Substitutions in a nanobody designed against a DUF4406 protein

The target was a DUF4406 domain-containing protein from Pseudomonadota. Its binding site combined an alanine-rich helix with a strand and tail at the C-terminus. Every structure and binding effect described here was predicted by computation, not measured.

Target sequence: MVVKRIYLAGPMSGLPEFNYPAFHAAAAVLRAQGYHVENPAENPQPACGTWQGYMRMSLCQIAACDCLYMLPGWRASRGARIEHGLALDLGLEVQDFGEVAGC

Starting nanobody sequence: ELQLVESGGGLVQAGGSLTVSCAASGFAISDLYMGWSRQAPGKERELVAMILGDGTTLYADTVEGRFTISRDNAKNTLYLQMNSLKPEDTAMYYCVAVDKKLAGKPGANYVYWGQGTQVTVSG

A model of the two together, with the target as the first chain:
Amino acid sequence: MVVKRIYLAGPMSGLPEFNYPAFHAAAAVLRAQGYHVENPAENPQPACGTWQGYMRMSLCQIAACDCLYMLPGWRASRGARIEHGLALDLGLEVQDFGEVAGC
Amino acid sequence: ELQLVESGGGLVQAGGSLTVSCAASGFAISDLYMGWSRQAPGKERELVAMILGDGTTLYADTVEGRFTISRDNAKNTLYLQMNSLKPEDTAMYYCVAVDKKLAGKPGANYVYWGQGTQVTVSG
């Protein structure tokens, strides 16, 4: 059985608690659905401690995934935009999430 | 122990509206991250909407602008208002909850599911 592998992408910097609660909640639900989830909010700090170090870690994770789930607000995040573009170039499935309620 | 019971499903014509409910017992829903997932026949279960502790919501792009997730803490109930329904919205709709204090902790994944409520949209 092949388990679908999902990477969670979305904004972190500039948000309360780095938006980690949103990442952790989404990861928990997706894992309960039977998916493997790469959740960057669970990533250790890279030895260099830099944004580039986190991005290199993320890109490696994405390359091993089947799809990217984009959390609300990702378009304002430089890192999430890079991850989104990579997923498209690699032919991964991309699921986009928003905040707009029904009317 | 946390129990989740969905209700409100049924048959509706395309373009119509329906509200499904999820009554929680055993926990106050204010202590939970909650949401809705759905599973159509022969498909994988997909996350449809979630509401987070700060009131932030997320919606899958297939339902964004048509569905609204909300909760009533006094009634301990989660809602999904579904408008402009399409035949592809036909699925079993499941209520899902995550204990906020356990989310993100190593080795602790406390996720609870209801038994589901069927929504059928005829075209």

Residues are numbered sequentially along each chain, not by an antibody scheme. In the starting model, binder Tyr33, Met50, Leu52, Val96, Val98 and Val111 covered the helix, while binder Leu58 rested against target Pro72 and Phe97. The binder backbone between Tyr59 and Phe67 formed hydrogen bonds with the strand and tail. Each trial was compared with the parent sequence, meaning the best design up to that point.

Trial 1. L52F and L58Y, both in CDR2, gave a far poorer predicted binder. Binder Leu52 had touched target Ala22, and Leu58 had met target Pro72 and Phe97, but the variant could not be placed reliably. The larger aromatic rings may have crowded these surfaces, although neither substitution was isolated.

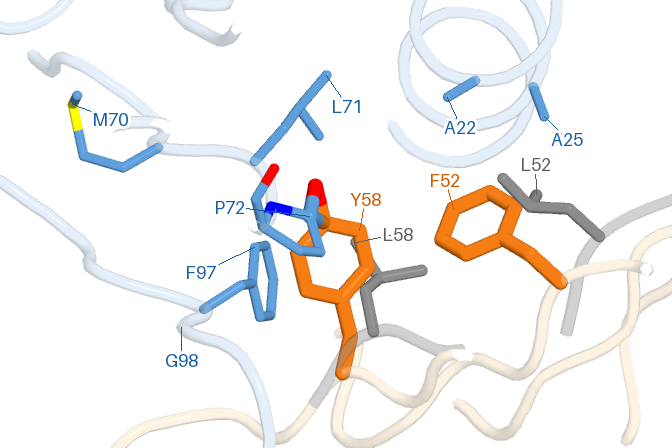
L58Y and L52F near target Ala22, Pro72 and Phe97, with old side chains gray, new ones orange and target residues blue. Each close-up shows one of several predicted models, with close polar atoms joined by dashes; the discussion ignores those that don't recur across predictions.

Trial 2. P106R in CDR3 produced a comparable predicted binder and was not kept. Binder Pro106 had lacked a steady contact, and the arginine only grazed target Glu42. The nanobody shifted, gaining contacts with target Pro21, Val29 and Gly98 but losing hydrogen bonds to Gln33 and Tyr35, so the changes may have cancelled out.

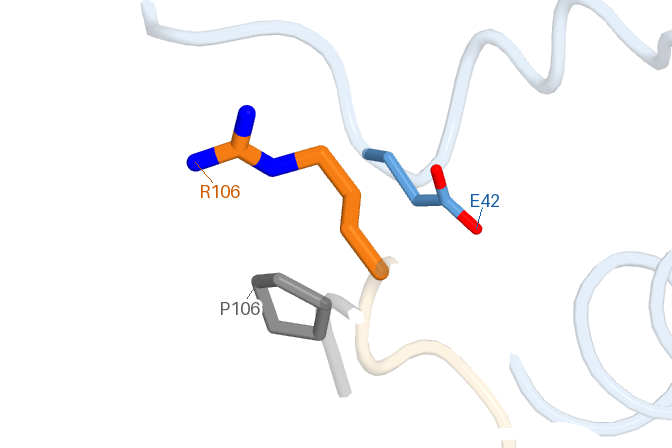
P106R near target Glu42, with the old binder laid onto the new pose.

Trial 3. With G104S, N109D and Y110H in CDR3, predicted binding was essentially unchanged, and the parent sequence stood. Binder Ser104 met target His24 more fully than glycine had, binder His110 brushed target Ala28, and position 109 still had no steady partner. These peripheral touches apparently added little.

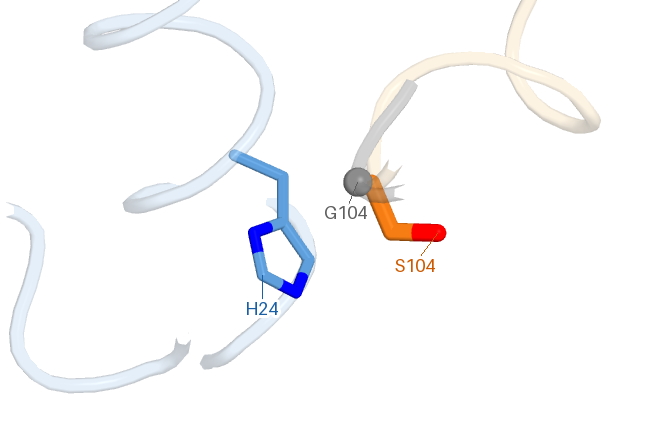
G104S beside target His24.

Trial 4. L58N alone made a far poorer predicted binder. The leucine's fit against target Pro72 and Phe97 gave way to a complex with no dependable arrangement. Asparagine is close to leucine in size but polar, which suggested that these rings needed a hydrophobic partner.

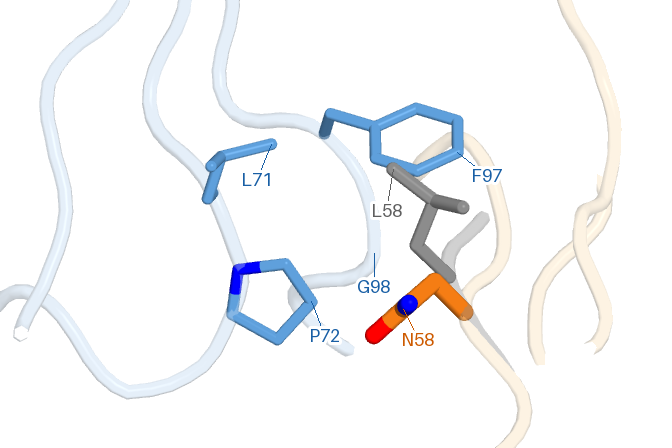
L58N near target Pro72 and Phe97.

Trial 5. G53D in CDR2 yielded a better predicted binder, which became the parent sequence. Neither residue contacted the target steadily, and binder Tyr59 and Thr68 lost their packing against target Ala101, so the contacts did not explain the gain. Replacing a flexible glycine may have steadied the loop.

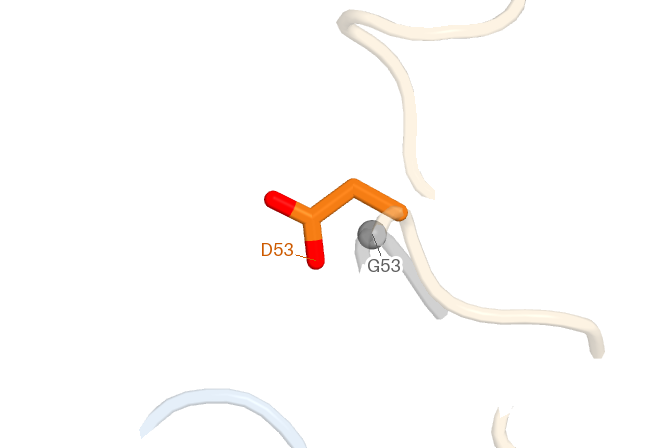
G53D, with no target residue close enough to be drawn.

Trial 6. The L58D variant was a far poorer predicted binder. As with asparagine, no trustworthy binding mode emerged. Burying a carboxylate where leucine had met target Pro72 and Phe97 would probably strip away its water without supplying an opposite charge.

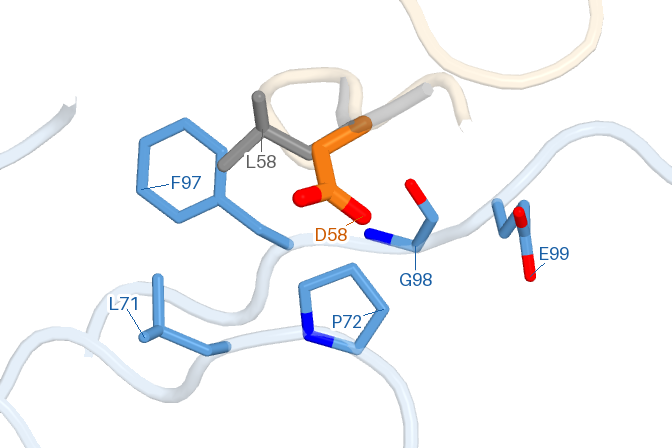
L58D near target Pro72, Phe97 and Glu99, with the variant laid onto the earlier design's pose.

Trial 7. K100A and N109D in CDR3 together made a better predicted binder, and both were carried forward. Binder position 100 had no steady contact before or after, while Asp109 gained only a faint touch on target Ala28. Both substitutions made the loop more negative, but the contacts offered no clear cause, and neither could be credited alone.

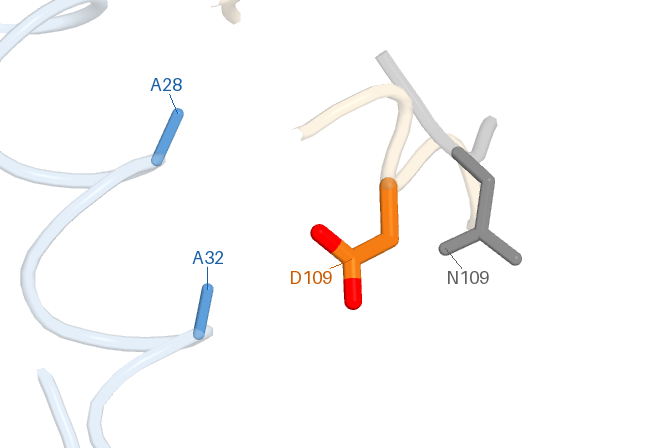
N109D near target Ala28 and Ala32.

Trial 8. Pairing V98N with G104N in CDR3 gave a far poorer predicted binder. Binder Val98 had sat against target Ala28, and Gly104 had skimmed target His24 and Glu42, whereas the variant's placement was uncertain. A polar amide may have suited the alanine's methyl group badly, though Asn104 could also have contributed.

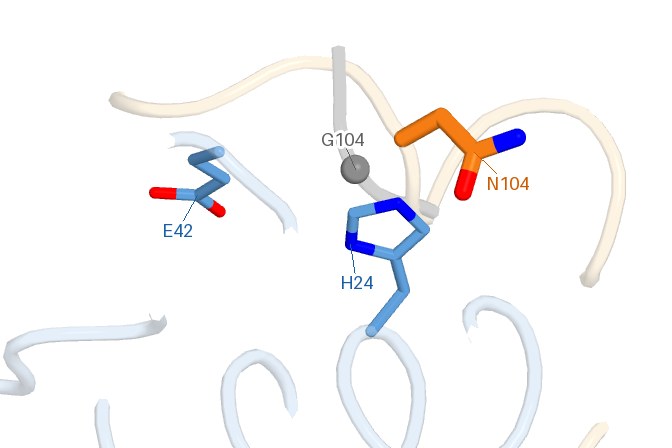
G104N near target His24 and Glu42.

Trial 9. L58S, Y59I and D109S resulted in a poorer predicted binder. Binder Ser58 still reached target Pro72 but not Phe97, and Ser109 lost the faint touch on target Ala28. Binder Ile59 preserved the backbone hydrogen bond to target Gly98 and the contact with Val100. Uncovering Phe97 was a plausible cause, but it was not isolated.

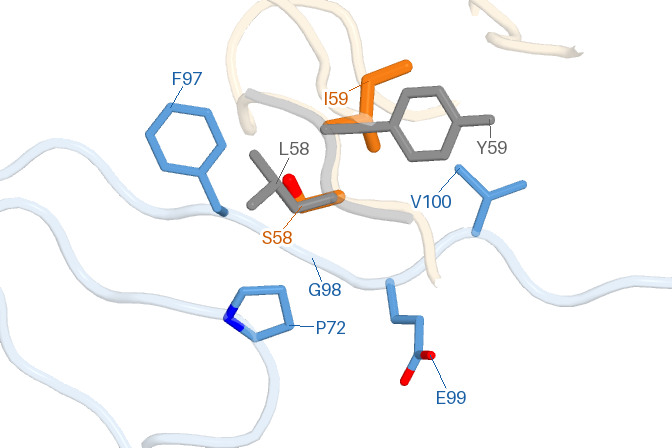
Y59I and L58S near target Pro72, Phe97, Gly98 and Val100.

Trial 10. Combining L58Q, Y59W and V98M produced a far poorer predicted binder. Binder Gln58 held target Pro72 but lost Phe97, while Trp59 kept the tyrosine's contacts. Binder Met98 reached target Ala25 as well as Ala28, and binder Ala108 met target Ala32. Extra contact on the helix apparently could not offset the costs of this combination.

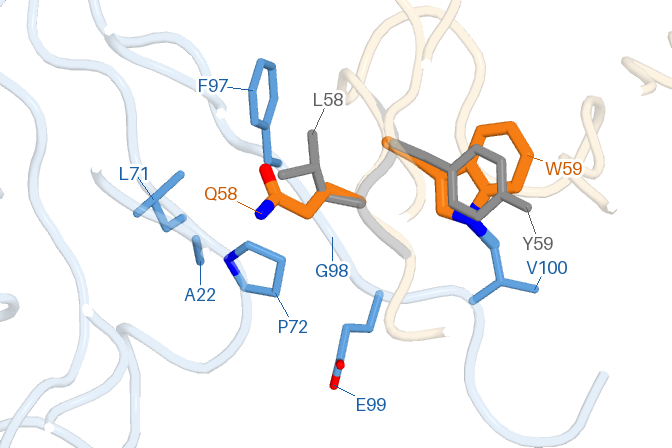
Y59W and L58Q near target Pro72, Phe97, Gly98 and Val100.

Trial 11. Y59K by itself gave a poorer predicted binder. The hydrogen bond to target Gly98 survived, as it involved only backbone atoms, but the contact with target Val100 disappeared. Tyrosine's flat ring probably covered that hydrophobic side chain better than a flexible, charged lysine could.

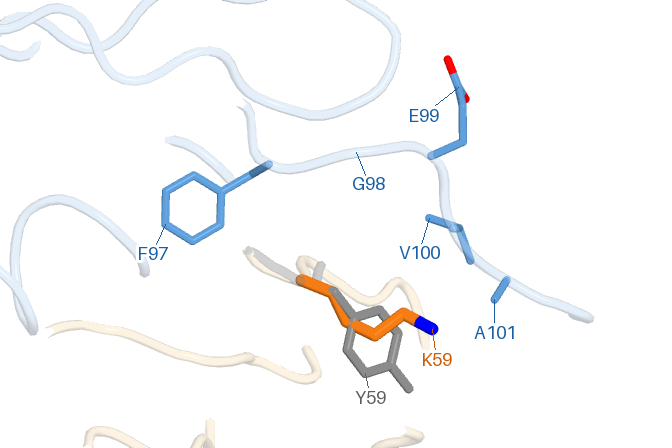
Y59K near target Gly98 and Val100.

Trial 12. With L52D, L58H and A103S, the nanobody was a far poorer predicted binder. Binder Leu52 had covered target Pro21 and Ala22, Leu58 had met target Pro72 and Phe97, and Ala103 had touched target His24. The variant found no reliable position, possibly because each substitution put a polar group into a contact made by a nonpolar one.

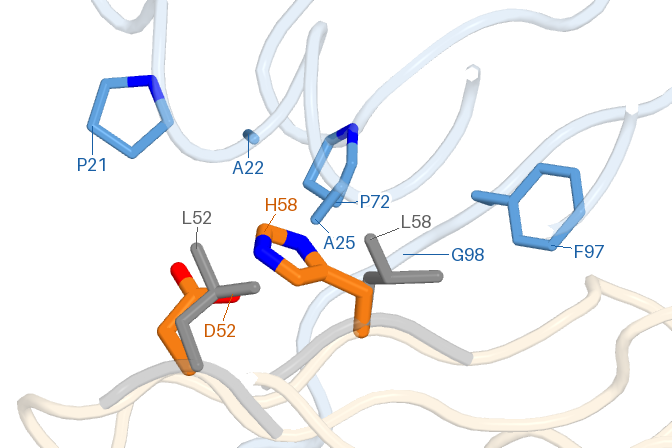
L58H and L52D near target Pro21, Ala22, Pro72 and Phe97, with the variant laid onto the earlier design's pose.

Trial 13. I29F in CDR1, with K105R and P106R in CDR3, gave a better predicted binder and a new parent sequence. Binder Arg106 formed a salt bridge with target Glu42, despite lying near the positive target Arg31. Binder positions 29 and 105 remained without steady contacts. Elsewhere, binder Tyr59 regained target Ala101 and binder Glu64 bonded to the backbone of target Glu99 and Val100, while binder Ala103 loosened from target His24. The salt bridge may have helped, but P106R alone had been neutral in an earlier background, so the credit belonged to the set.

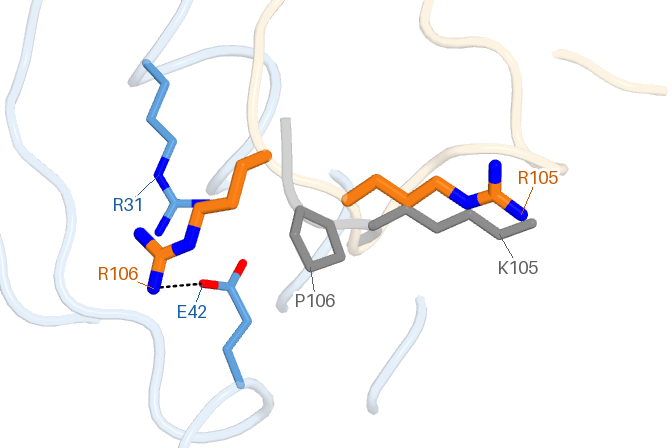
P106R and K105R near target Arg31 and Glu42.

Trial 14. V98Y plus A108K made a far poorer predicted binder. Binder Val98 and Ala108 had lain against target Ala28 and Ala32 respectively, and the variant had no convincing placement. Alanines let a partner approach a helix closely, so there may have been too little room for either larger side chain.

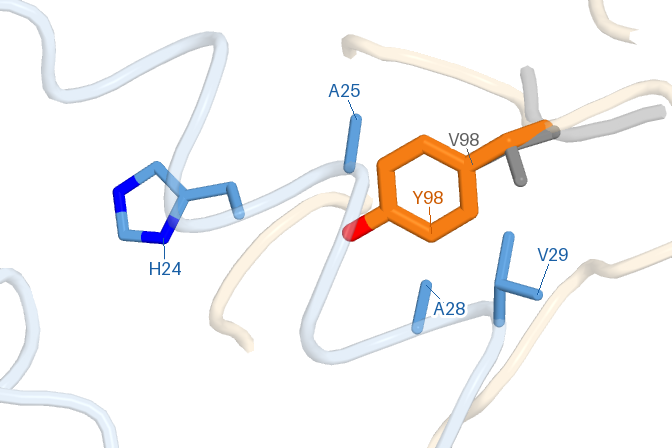
V98Y near target His24, Ala25, Ala28 and Val29.

Trial 15. G104K gave a roughly equivalent predicted binder and was not adopted. The lysine lay against target His24, which glycine had only brushed, but the salt bridge from binder Arg106 to target Glu42 was lost. Either the changes balanced or neither mattered much.

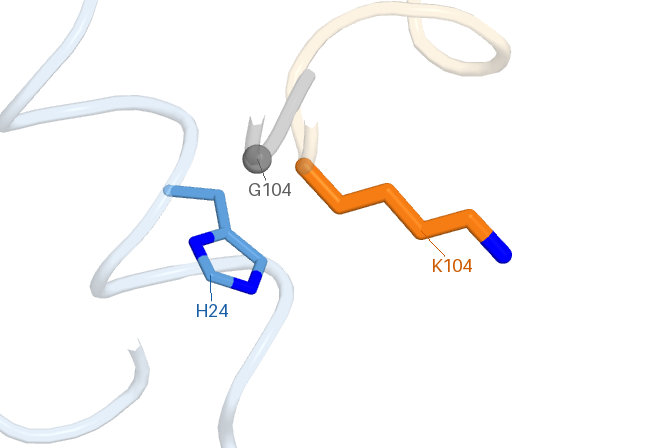
G104K beside target His24.

Trial 16. Y33F, Y59W and G104K led to a far poorer predicted binder. Binder Phe33 in CDR1 retained target Pro21 and Ala25, and Lys104 only grazed target His24. The main losses lay along the strand and tail: binder Trp59 missed target Ala101, Leu58 left target Phe97, and Glu64 lost target Gly98 and Glu99. Bulky tryptophan may have disturbed its neighbours, though it was never tried alone.

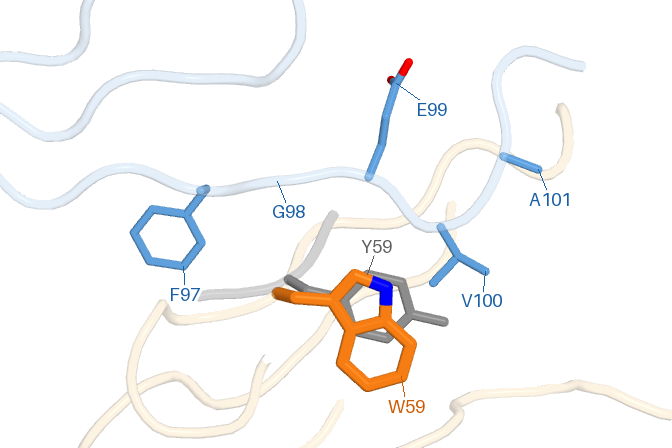
Y59W near target Phe97, Val100 and Ala101.

Trial 17. The variant carrying Y33E, A103M and G104A was a far poorer predicted binder. Binder Glu33 kept target Ala25 but lost Pro21, Met103 settled against target His24, and Ala104 had no steady partner. The nanobody shifted and gave up hydrogen bonds to target Gln33 and Tyr35. A similar shift had been tolerated in trial 2, so placing a charge on the nonpolar helix face was perhaps the greater cost.

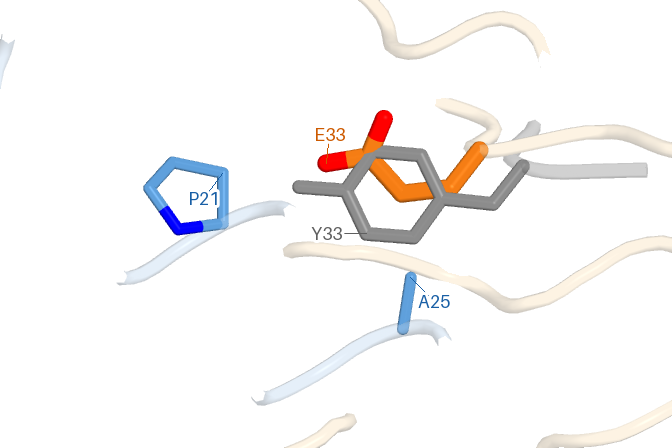
Y33E near target Pro21 and Ala25.

The best design overall came from trial 13 and carried I29F, G53D, K100A, K105R, P106R and N109D. It was a far better predicted binder than the starting nanobody, and its interface was modelled with confidence.

Final sequence: ELQLVESGGGLVQAGGSLTVSCAASGFAFSDLYMGWSRQAPGKERELVAMILDDGTTLYADTVEGRFTISRDNAKNTLYLQMNSLKPEDTAMYYCVAVDAKLAGRRGADYVYWGQGTQVTVSG

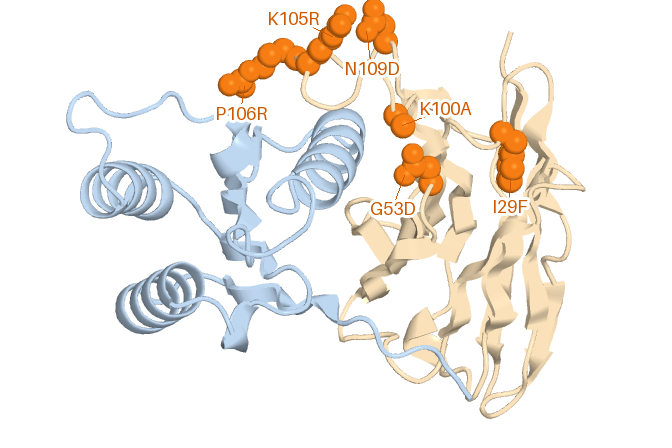
The whole final complex, with the target pale blue, the binder pale orange and side chains that differ from the start as orange spheres.

The predictions favored a binder with a close, nonpolar fit to this target. The clearest preferences were for binder Leu58 against target Pro72 and Phe97, and binder Tyr59 against target Val100. On the helix, they appeared to favor aromatic Tyr33, aliphatic Leu52 and compact Val98 in the binder, although those were changed only in combinations. The framework supplied backbone hydrogen bonds to the strand and tail, and a salt bridge from binder Glu44 to target Lys4, none of which was probed directly. Gains came from loop substitutions outside this core, among which only binder Arg106 made a firm target contact. The changes to avoid were polar or charged residues at binder position 58, lysine at 59 and, less certainly, tryptophan at 59, acidic residues at 33 or 52, and polar or bulky ones at 98.